Substitutions in a minibinder against an EthD domain-containing protein

The target is an EthD domain-containing protein from Auricularia subglabra, possibly a single domain of it: MPQLVKLSLYIKRKEGVSMEFFHKHWSGEHAKIIMGLPIAQKVLVKYCQYHVNSQQLAALSAITKPVHFDGVAEFWGRSYEDLAAFISDPEFIRLVWPDGEKFLDTAASEAFIGYEAVKHEVKVESEM

The starting minibinder has 75 residues: DDDDGKVYKRRVRRKGKEFTFVGVRHEGRIYVQVVVTDDLDDPNGLIIFFLPPLKVKDEEELEELVEEVVEEILR

Predicted complex (target, then binder):
Amino acid sequence: MPQLVKLSLYIKRKEGVSMEFFHKHWSGEHAKIIMGLPIAQKVLVKYCQYHVNSQQLAALSAITKPVHFDGVAEFWGRSYEDLAAFISDPEFIRLVWPDGEKFLDTAASEAFIGYEAVKHEVKVESEM
Amino acid sequence: DDDDGKVYKRRVRRKGKEFTFVGVRHEGRIYVQVVVTDDLDDPNGLIIFFLPPLKVKDEEELEELVEEVVEEILR
């Protein structure tokens, strides 16, 4: 049972793009482009998007130091080599980054790569 | 003769590192992703990549970029 590795891309909304368009496009068309890639089907174990709730973050600013990112793209793989293959795949380069330039400040993006050590997890039975 | 979608690959092995450059031609430029691994036989080896992908105008600039990145990382 291998420990999964995770690539996290911290992203910021492009100047002039509304919060509504950012979240909708990221969750919709951008995600469809990524999941349509053969490389994604081959190597990704999990793909999540963490959408920062700007109203909730602003409400917490009195007691916390807020981040300057609007979301986190999270990709899990079986190895660092698989994640490297994912981000360096020619179709990823050709399709994902140009789409990202429509709604992301790509020069402001930051990345984090490593693994998660799960310390507690309860399986939540959902009505969904 | 610049086919949109053309793929360029360069691989350099030097001083225990492997540098992989993958370029894709798109709208008159080559978008280049660089992956560097620290030890080819170490499954926990370091992986380095650039965000966003680098951009060069043509294959001649790609060759220059390859040399520059290798030199910079090995400095």
């Amino acid at each position: 049972m291998p420990q999964l590795v995770k690539l996290s891309l911290y992203i910021k909304r492009k100047e002039g793009v509304s919060m509504e368009f950012f979240h909708k496009h990221w969750s919709g068309e951008h995600a469809k482009i990524i999941m349509g890639l053969p490389i994604a089907q081959k190597v990704l174990v999990k793909y999540c998007q963490y959408h920062v709730n700007s109203q909730q973050l602003a409400a917490l600013s009195a007691i916390t130091k807020p981040v300057h990112f609007d979301g986190v793209a999270e990709f899990w793989g079986r190895s660092y080599e698989d994640l490297a293959a994912f981000i360096s795949d020619p179709e990823f380069i050709r399709l994902v980054w140009p789409d990202g330039e429509k709604f992301l400040d790509t020069a402001a993006s930051e990345a984090f790569i490593g693994y998660e050590a799960v310390k507690h997890e309860v399986k939540v039975e959902s009505e969904m | 003769d610049d086919d949109d979608g053309k793929v360029y690959k360069r691989r350099v092995r030097r001083k225990g590192k492997e540098f992989t450059f993958v370029g894709v031609r798109h709208e008159g430029r080559i978008y280049v992703q660089v992956v560097v691994t620290d030890d080819l036989d170490d499954p926990n080896g370091l992986i380095i990549f650039f965000l966003p992908p680098l951009k060069v105008k043509d294959e001649e600039e790609l060759e220059e970029l390859v040399e520059e990145v290798v030199e910079e990382i090995l400095r």

The site is largely helical. Binder strand residues Val7, Val22 and Val24 gather around target Pro90, while binder Gln33 meets target Ser88 and Ile93. A binder loop lays Ile47, Phe49, Leu51, Pro52 and Pro53 across a mostly hydrophobic target surface that includes Leu7, Leu9, Tyr80, Ile87 and Trp97. Binder Lys55 pairs with target Glu101.

Every structure here, like every gain, loss or lack of change, is estimated by computation rather than measured.

Problem: What does Q33H, in the binder's third strand, do to the starting design?

Solution: The modelled interface deteriorates sharply, and the starting design remains the running best. Glutamine lies against target Ser88 and Ile93, but the histidine variant cannot be placed reliably on the target. A rigid ring may fit poorly where a flexible amide sits, though no dependable contacts confirm this.

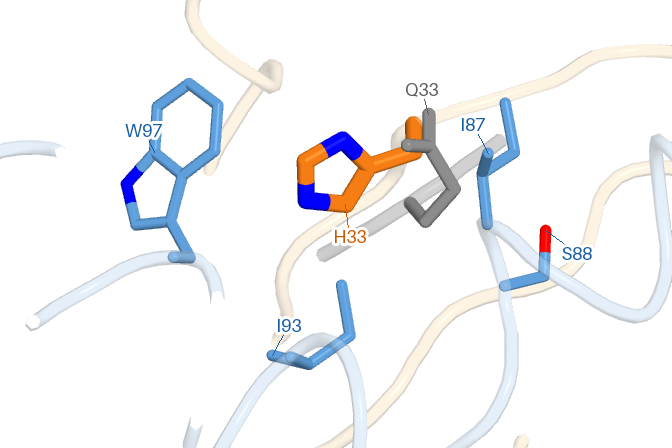
Q33H near target Ile87, Ser88, Ile93 and Trp97, with the old side chain gray, the new one orange and target residues blue. Dashes in these pictures mark polar contacts in a single prediction; a bond that most other predictions lack is treated as absent in the text.

Problem: How does the loop substitution P53F fare?

Solution: Predicted affinity is about the same, so proline stays. Phenylalanine keeps the contact with target Trp97 and adds Thr106. The binder shifts, bringing its Tyr31 to target Trp97 and its Gln33 to target Ile87, while its Leu51 leaves Trp97. These changes may offset one another.

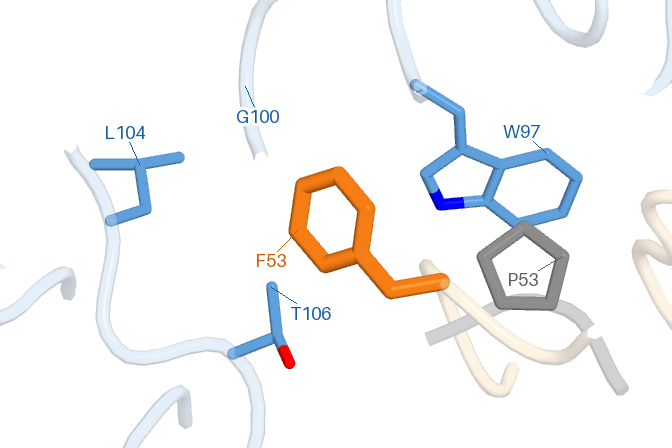
P53F with target Trp97, Gly100, Leu104 and Thr106.

Problem: What follows from L51V, in the same loop?

Solution: The modelled interface improves greatly, making this the running best. Leucine touches target Leu9, Trp97 and Ala111, whereas valine rests against Ser109, Glu110 and Ala111. Binder Tyr31 now meets target Pro98 and hydrogen bonds to Glu101, and binder Pro52 gains target Ala107. The shorter side chain plausibly lets the surrounding surface settle more snugly.

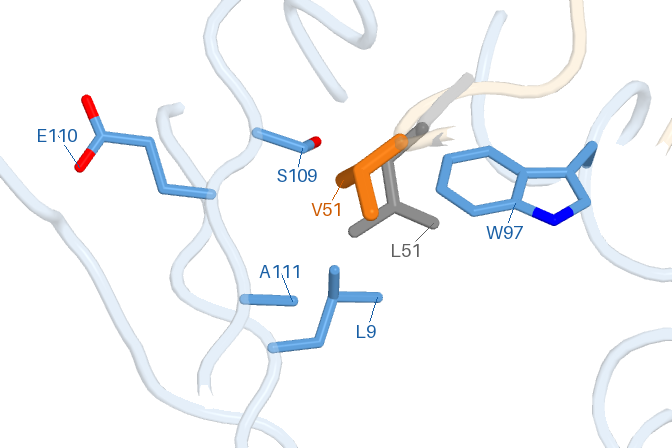
L51V among target Leu9, Trp97, Ser109, Glu110 and Ala111.

Problem: Does the loop substitution D42F change the prediction?

Solution: Predicted affinity hardly moves, and the substitution is left behind. Aspartate has no lasting target partner, while phenylalanine lies against target Tyr80 and Glu81. Added contact alone need not bring a gain.

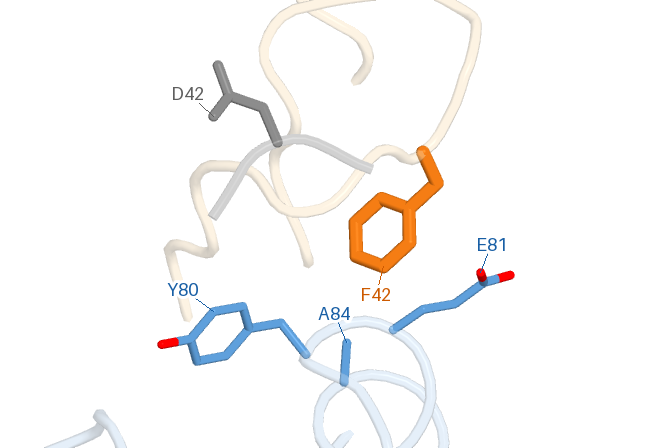
D42F near target Tyr80, Glu81 and Ala84, with the old binder overlaid on the new pose.

Problem: What is the effect of P52V, next to binder Val51?

Solution: Predicted affinity is much lower, so proline is retained. Proline touches target Trp97, Thr106 and Ala107, and valine keeps only Thr106. Binder Phe49 trades target Ala111 for Ile113, and other new contacts fail to compensate. The proline ring probably supplies both a close fit and a restraint on loop shape.

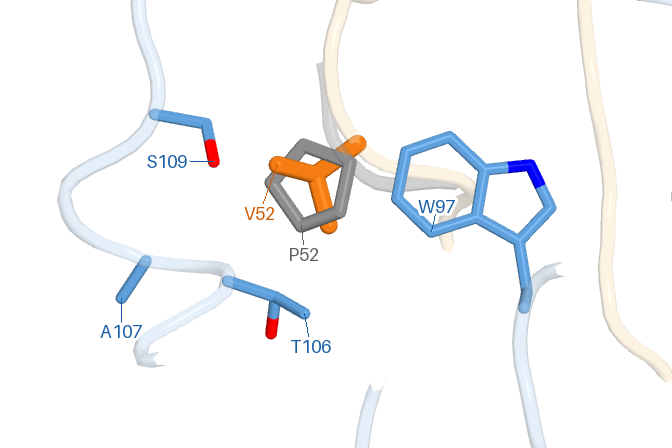
P52V beside target Trp97, Thr106, Ala107 and Ser109.

Problem: How does the design respond to P43I, earlier in the loop?

Solution: The modelled interface is about as good as before, and the running best stands. Proline only grazes target Tyr80. Isoleucine makes a backbone hydrogen bond to it and touches target Tyr115, but these contacts do not explain why nothing is gained.

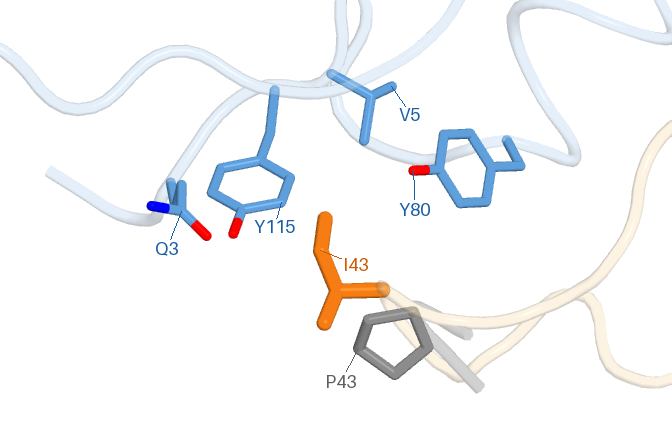
P43I with target Gln3, Val5, Tyr80 and Tyr115.

Problem: What happens when R29E, in the third strand, accompanies V51L?

Solution: The modelled interface deteriorates, and neither substitution is kept. Binder position 29 has no persistent target contact in either form. The restored leucine regains target Leu9 and Trp97 and loses Glu110. This agrees with the earlier preference for valine, although the charge reversal may also contribute.

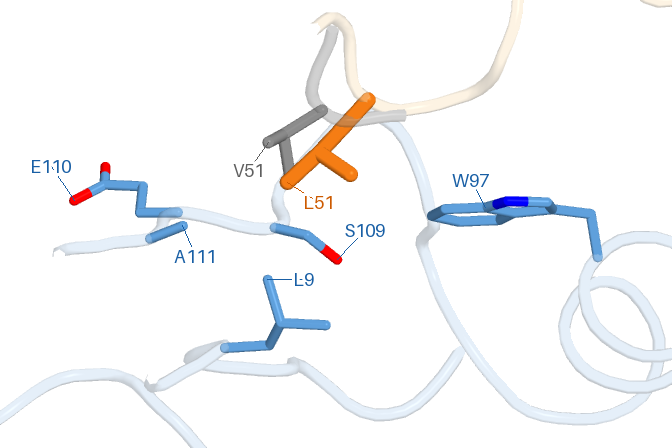
V51L among target Leu9, Trp97, Ser109, Glu110 and Ala111.

Problem: How do H26K and Q33R, in the second and third strands, fare together?

Solution: Predicted affinity is far lower, and both are discarded. In the running best, binder His26 touches target Pro98, and binder Gln33 touches target Ser88 and Ile93. The variant has no trustworthy bound arrangement. Long, positive side chains may suit this uncharged patch poorly, but their separate effects are unknown.

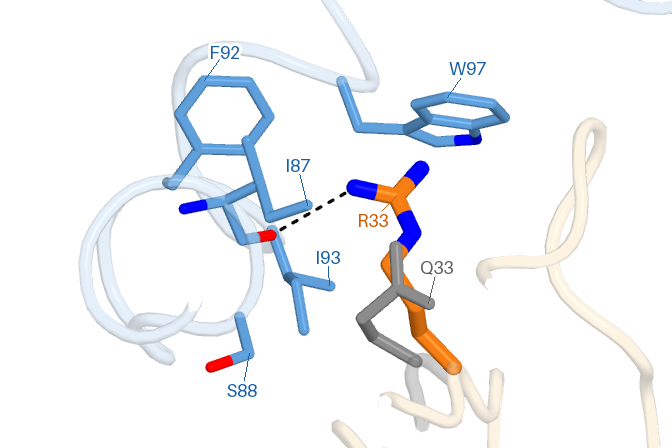
Q33R near target Ile87, Ser88, Phe92, Ile93 and Trp97.

Problem: What does K55F do in the fourth strand?

Solution: Predicted affinity is lower, so lysine stays. Its salt bridge to target Glu101 disappears, and phenylalanine finds no stable partner. Binder Arg29 pairs with Glu101 instead, yet neither this nor new packing elsewhere appears to replace the original bridge.

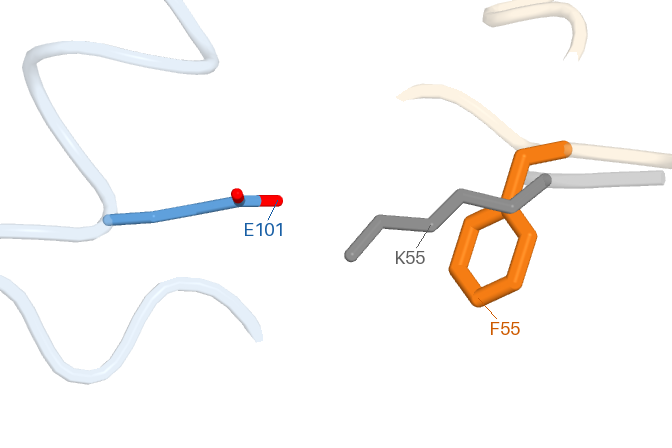
K55F and target Glu101.

Problem: What comes of the loop substitution F49L?

Solution: The modelled interface deteriorates, and phenylalanine is kept. Its ring spans target Leu7, Ile87 and Ala111, while leucine reaches only Ile87. Binder Val51 gains target Leu9 and Trp97, but binder Tyr31 loses its hydrogen bond to target Glu101. A broad aromatic ring seems to fill this hydrophobic patch better.

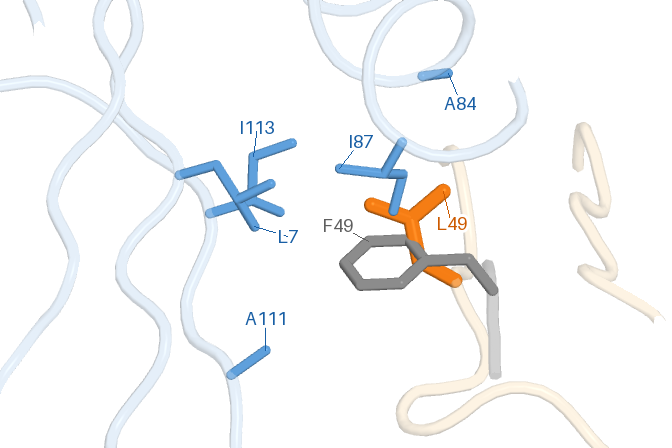
F49L with target Leu7, Ala84, Ile87, Ala111 and Ile113.

Problem: What results from V7M in the first strand, combined with D42L in the loop?

Solution: The modelled interface deteriorates severely, leaving the running best in place. Beforehand, binder Val7 rests on target Pro90 and binder Asp42 has no regular partner. Afterwards, the binder's placement is too uncertain to read. Since position 42 tolerates phenylalanine, methionine is the likelier cause, but this trial does not isolate it.

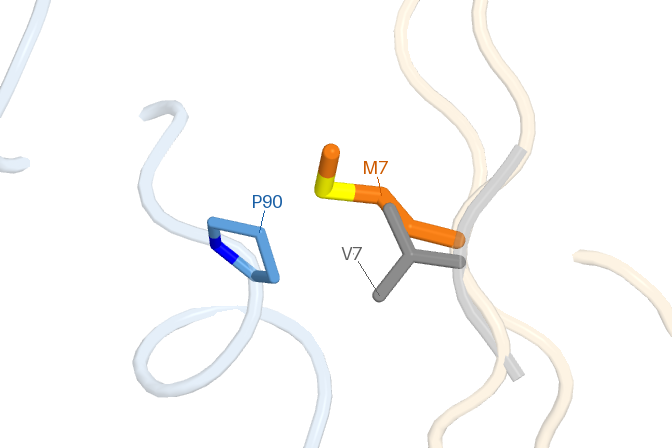
V7M beside target Pro90.

Problem: Does D4E, in a loop near the binder's amino terminus, make a difference?

Solution: Predicted affinity is higher, and this becomes the running best. Aspartate makes no sustained contact, whereas glutamate forms a salt bridge with target Arg94. The charge is the same, so the extra methylene group probably provides the necessary reach.

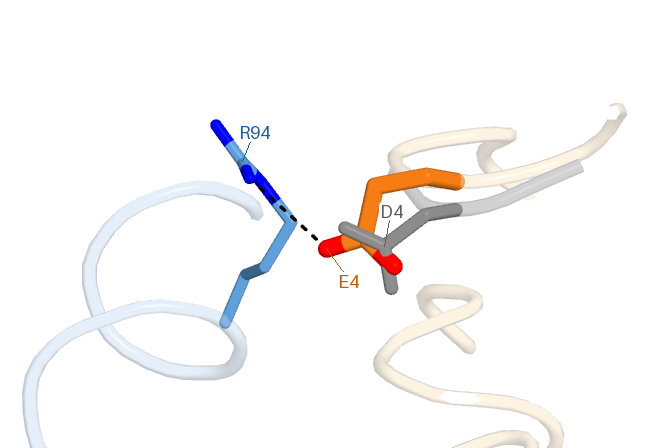
D4E and target Arg94.

Problem: How does the pair of loop substitutions N44E and I48S fare?

Solution: The modelled interface improves, and both join the running best. Binder Asn44 brushes target Tyr80 and Glu81, while glutamate brushes only Tyr80. Binder position 48 has no consistent target contact before or after. Elsewhere, binder Gln33 gains target Ile87, binder Val51 gains target Leu9, and binder Phe49 loses target Ala111. The benefit may be indirect, and the contacts cannot assign it to either substitution.

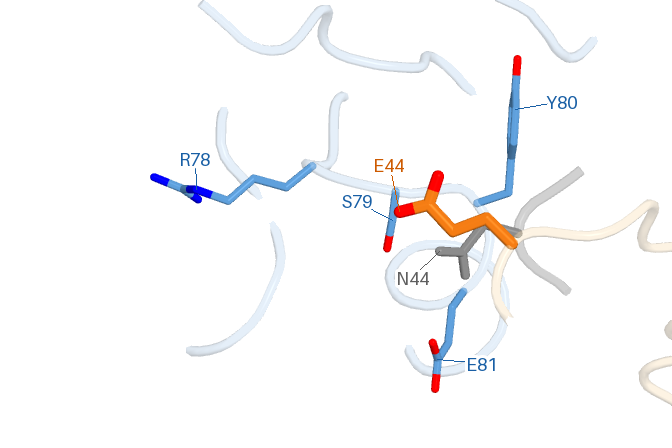
N44E near target Arg78, Ser79, Tyr80 and Glu81.

Problem: What does L46P do in the same loop?

Solution: Predicted affinity is essentially unchanged, so leucine remains. Neither residue engages the target steadily, although neighbouring binder Ile47 gains target Ala84. The loop appears to tolerate proline here without benefiting.

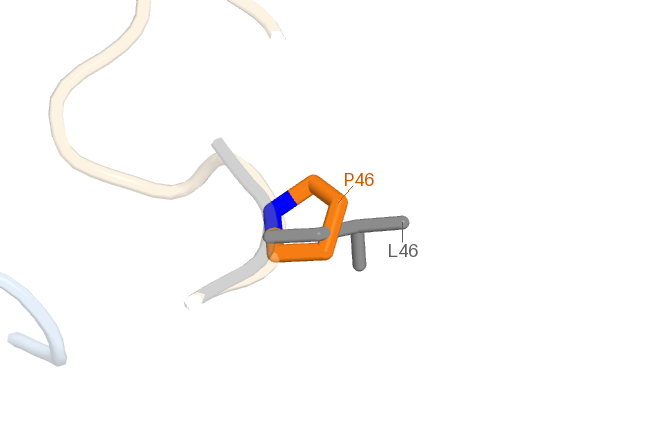
L46P, with no target residue close enough to be drawn.

Problem: What happens when the loop takes I47V and F49L together?

Solution: Predicted affinity is much lower, and neither is carried forward. Valine keeps isoleucine's contacts with target Tyr80 and Ile113. Leucine this time keeps target Leu7 and Ile87 and adds Ala111. Binder Val51 gains target Trp97 and Ala111, while binder Val35 loses target Ala84. These contacts explain the large drop poorly, though smaller side chains may touch the same partners while filling less space.

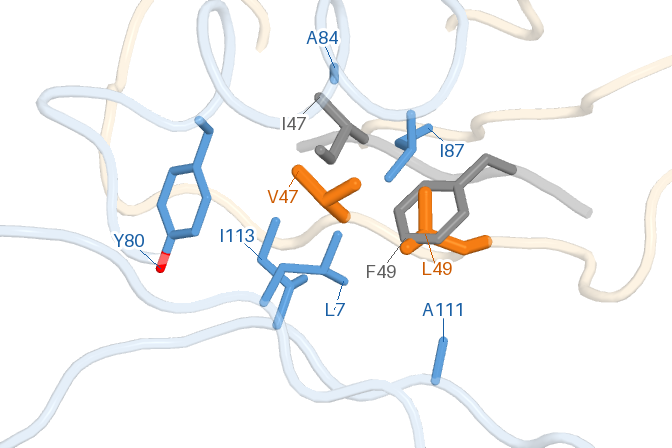
I47V and F49L with target Leu7, Tyr80, Ala84, Ile87, Ala111 and Ile113.

Problem: What is the combined effect of I47Y and K55S?

Solution: The modelled interface deteriorates greatly, and the running best is unchanged. Tyrosine keeps target Tyr80 but exchanges Ile113 for Glu81 and Ala84. Serine gives up the salt bridge to target Glu101, and binder Tyr31 leaves target Pro98. Either substitution could contribute, and the lost bridge echoes K55F.

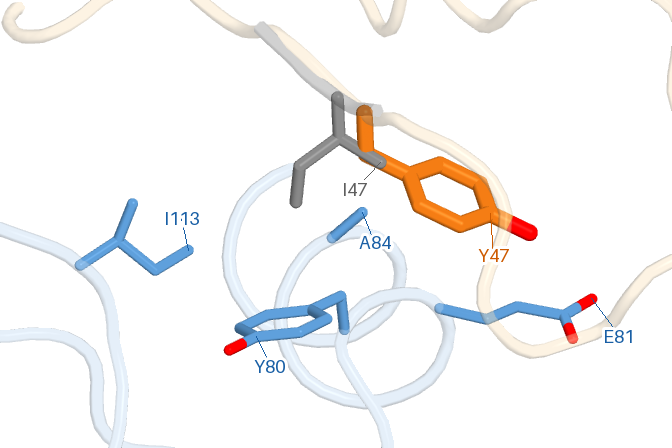
I47Y among target Tyr80, Glu81, Ala84 and Ile113.

The best design overall carries D4E, N44E, I48S and L51V, and its predicted affinity is far higher than that of the starting design: DDDEGKVYKRRVRRKGKEFTFVGVRHEGRIYVQVVVTDDLDDPEGLISFFVPPLKVKDEEELEELVEEVVEEILR

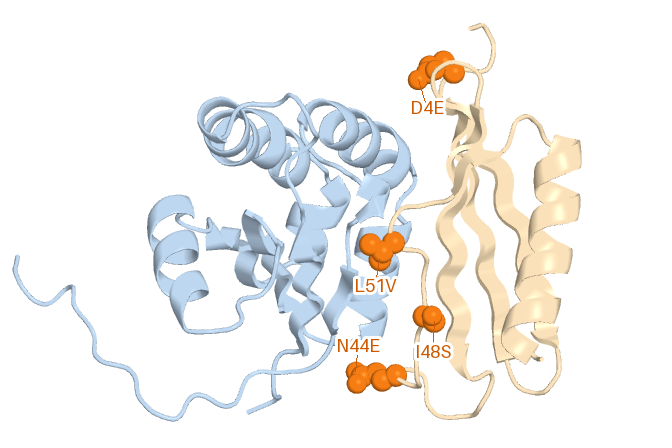
The final complex, with the target pale blue, the binder pale orange and side chains that differ from the start as orange spheres.

In this confidently modelled interface, a binder loop covers the target's hydrophobic surface. The predictions favor compact Val51 by target Leu9 and Ser109, aromatic Phe49 against target Leu7 and Ile87, and rigid Pro52 against target Trp97, Thr106 and Ala107. They also favor charged partners with enough reach: Glu4 for target Arg94 and Lys55 for target Glu101. Binder Glu44 and Ser48 are supported only as a pair.

On the binder's strands, valines at 7, 22 and 24 cover the target's Pro90 and Ile93 region, His26 and Tyr31 meet target Pro98, and neutral, flexible Gln33 fits beside target Ile87 and Ser88. Keeping binder Val7, His26 and Ile47 looks prudent, though each is changed only in combination. The predictions argue against histidine at 33, leucine at 49 or 51, valine at 52 and removing the positive charge at 55, and they show no reward for extra hydrophobic bulk at 42, 43 or 53.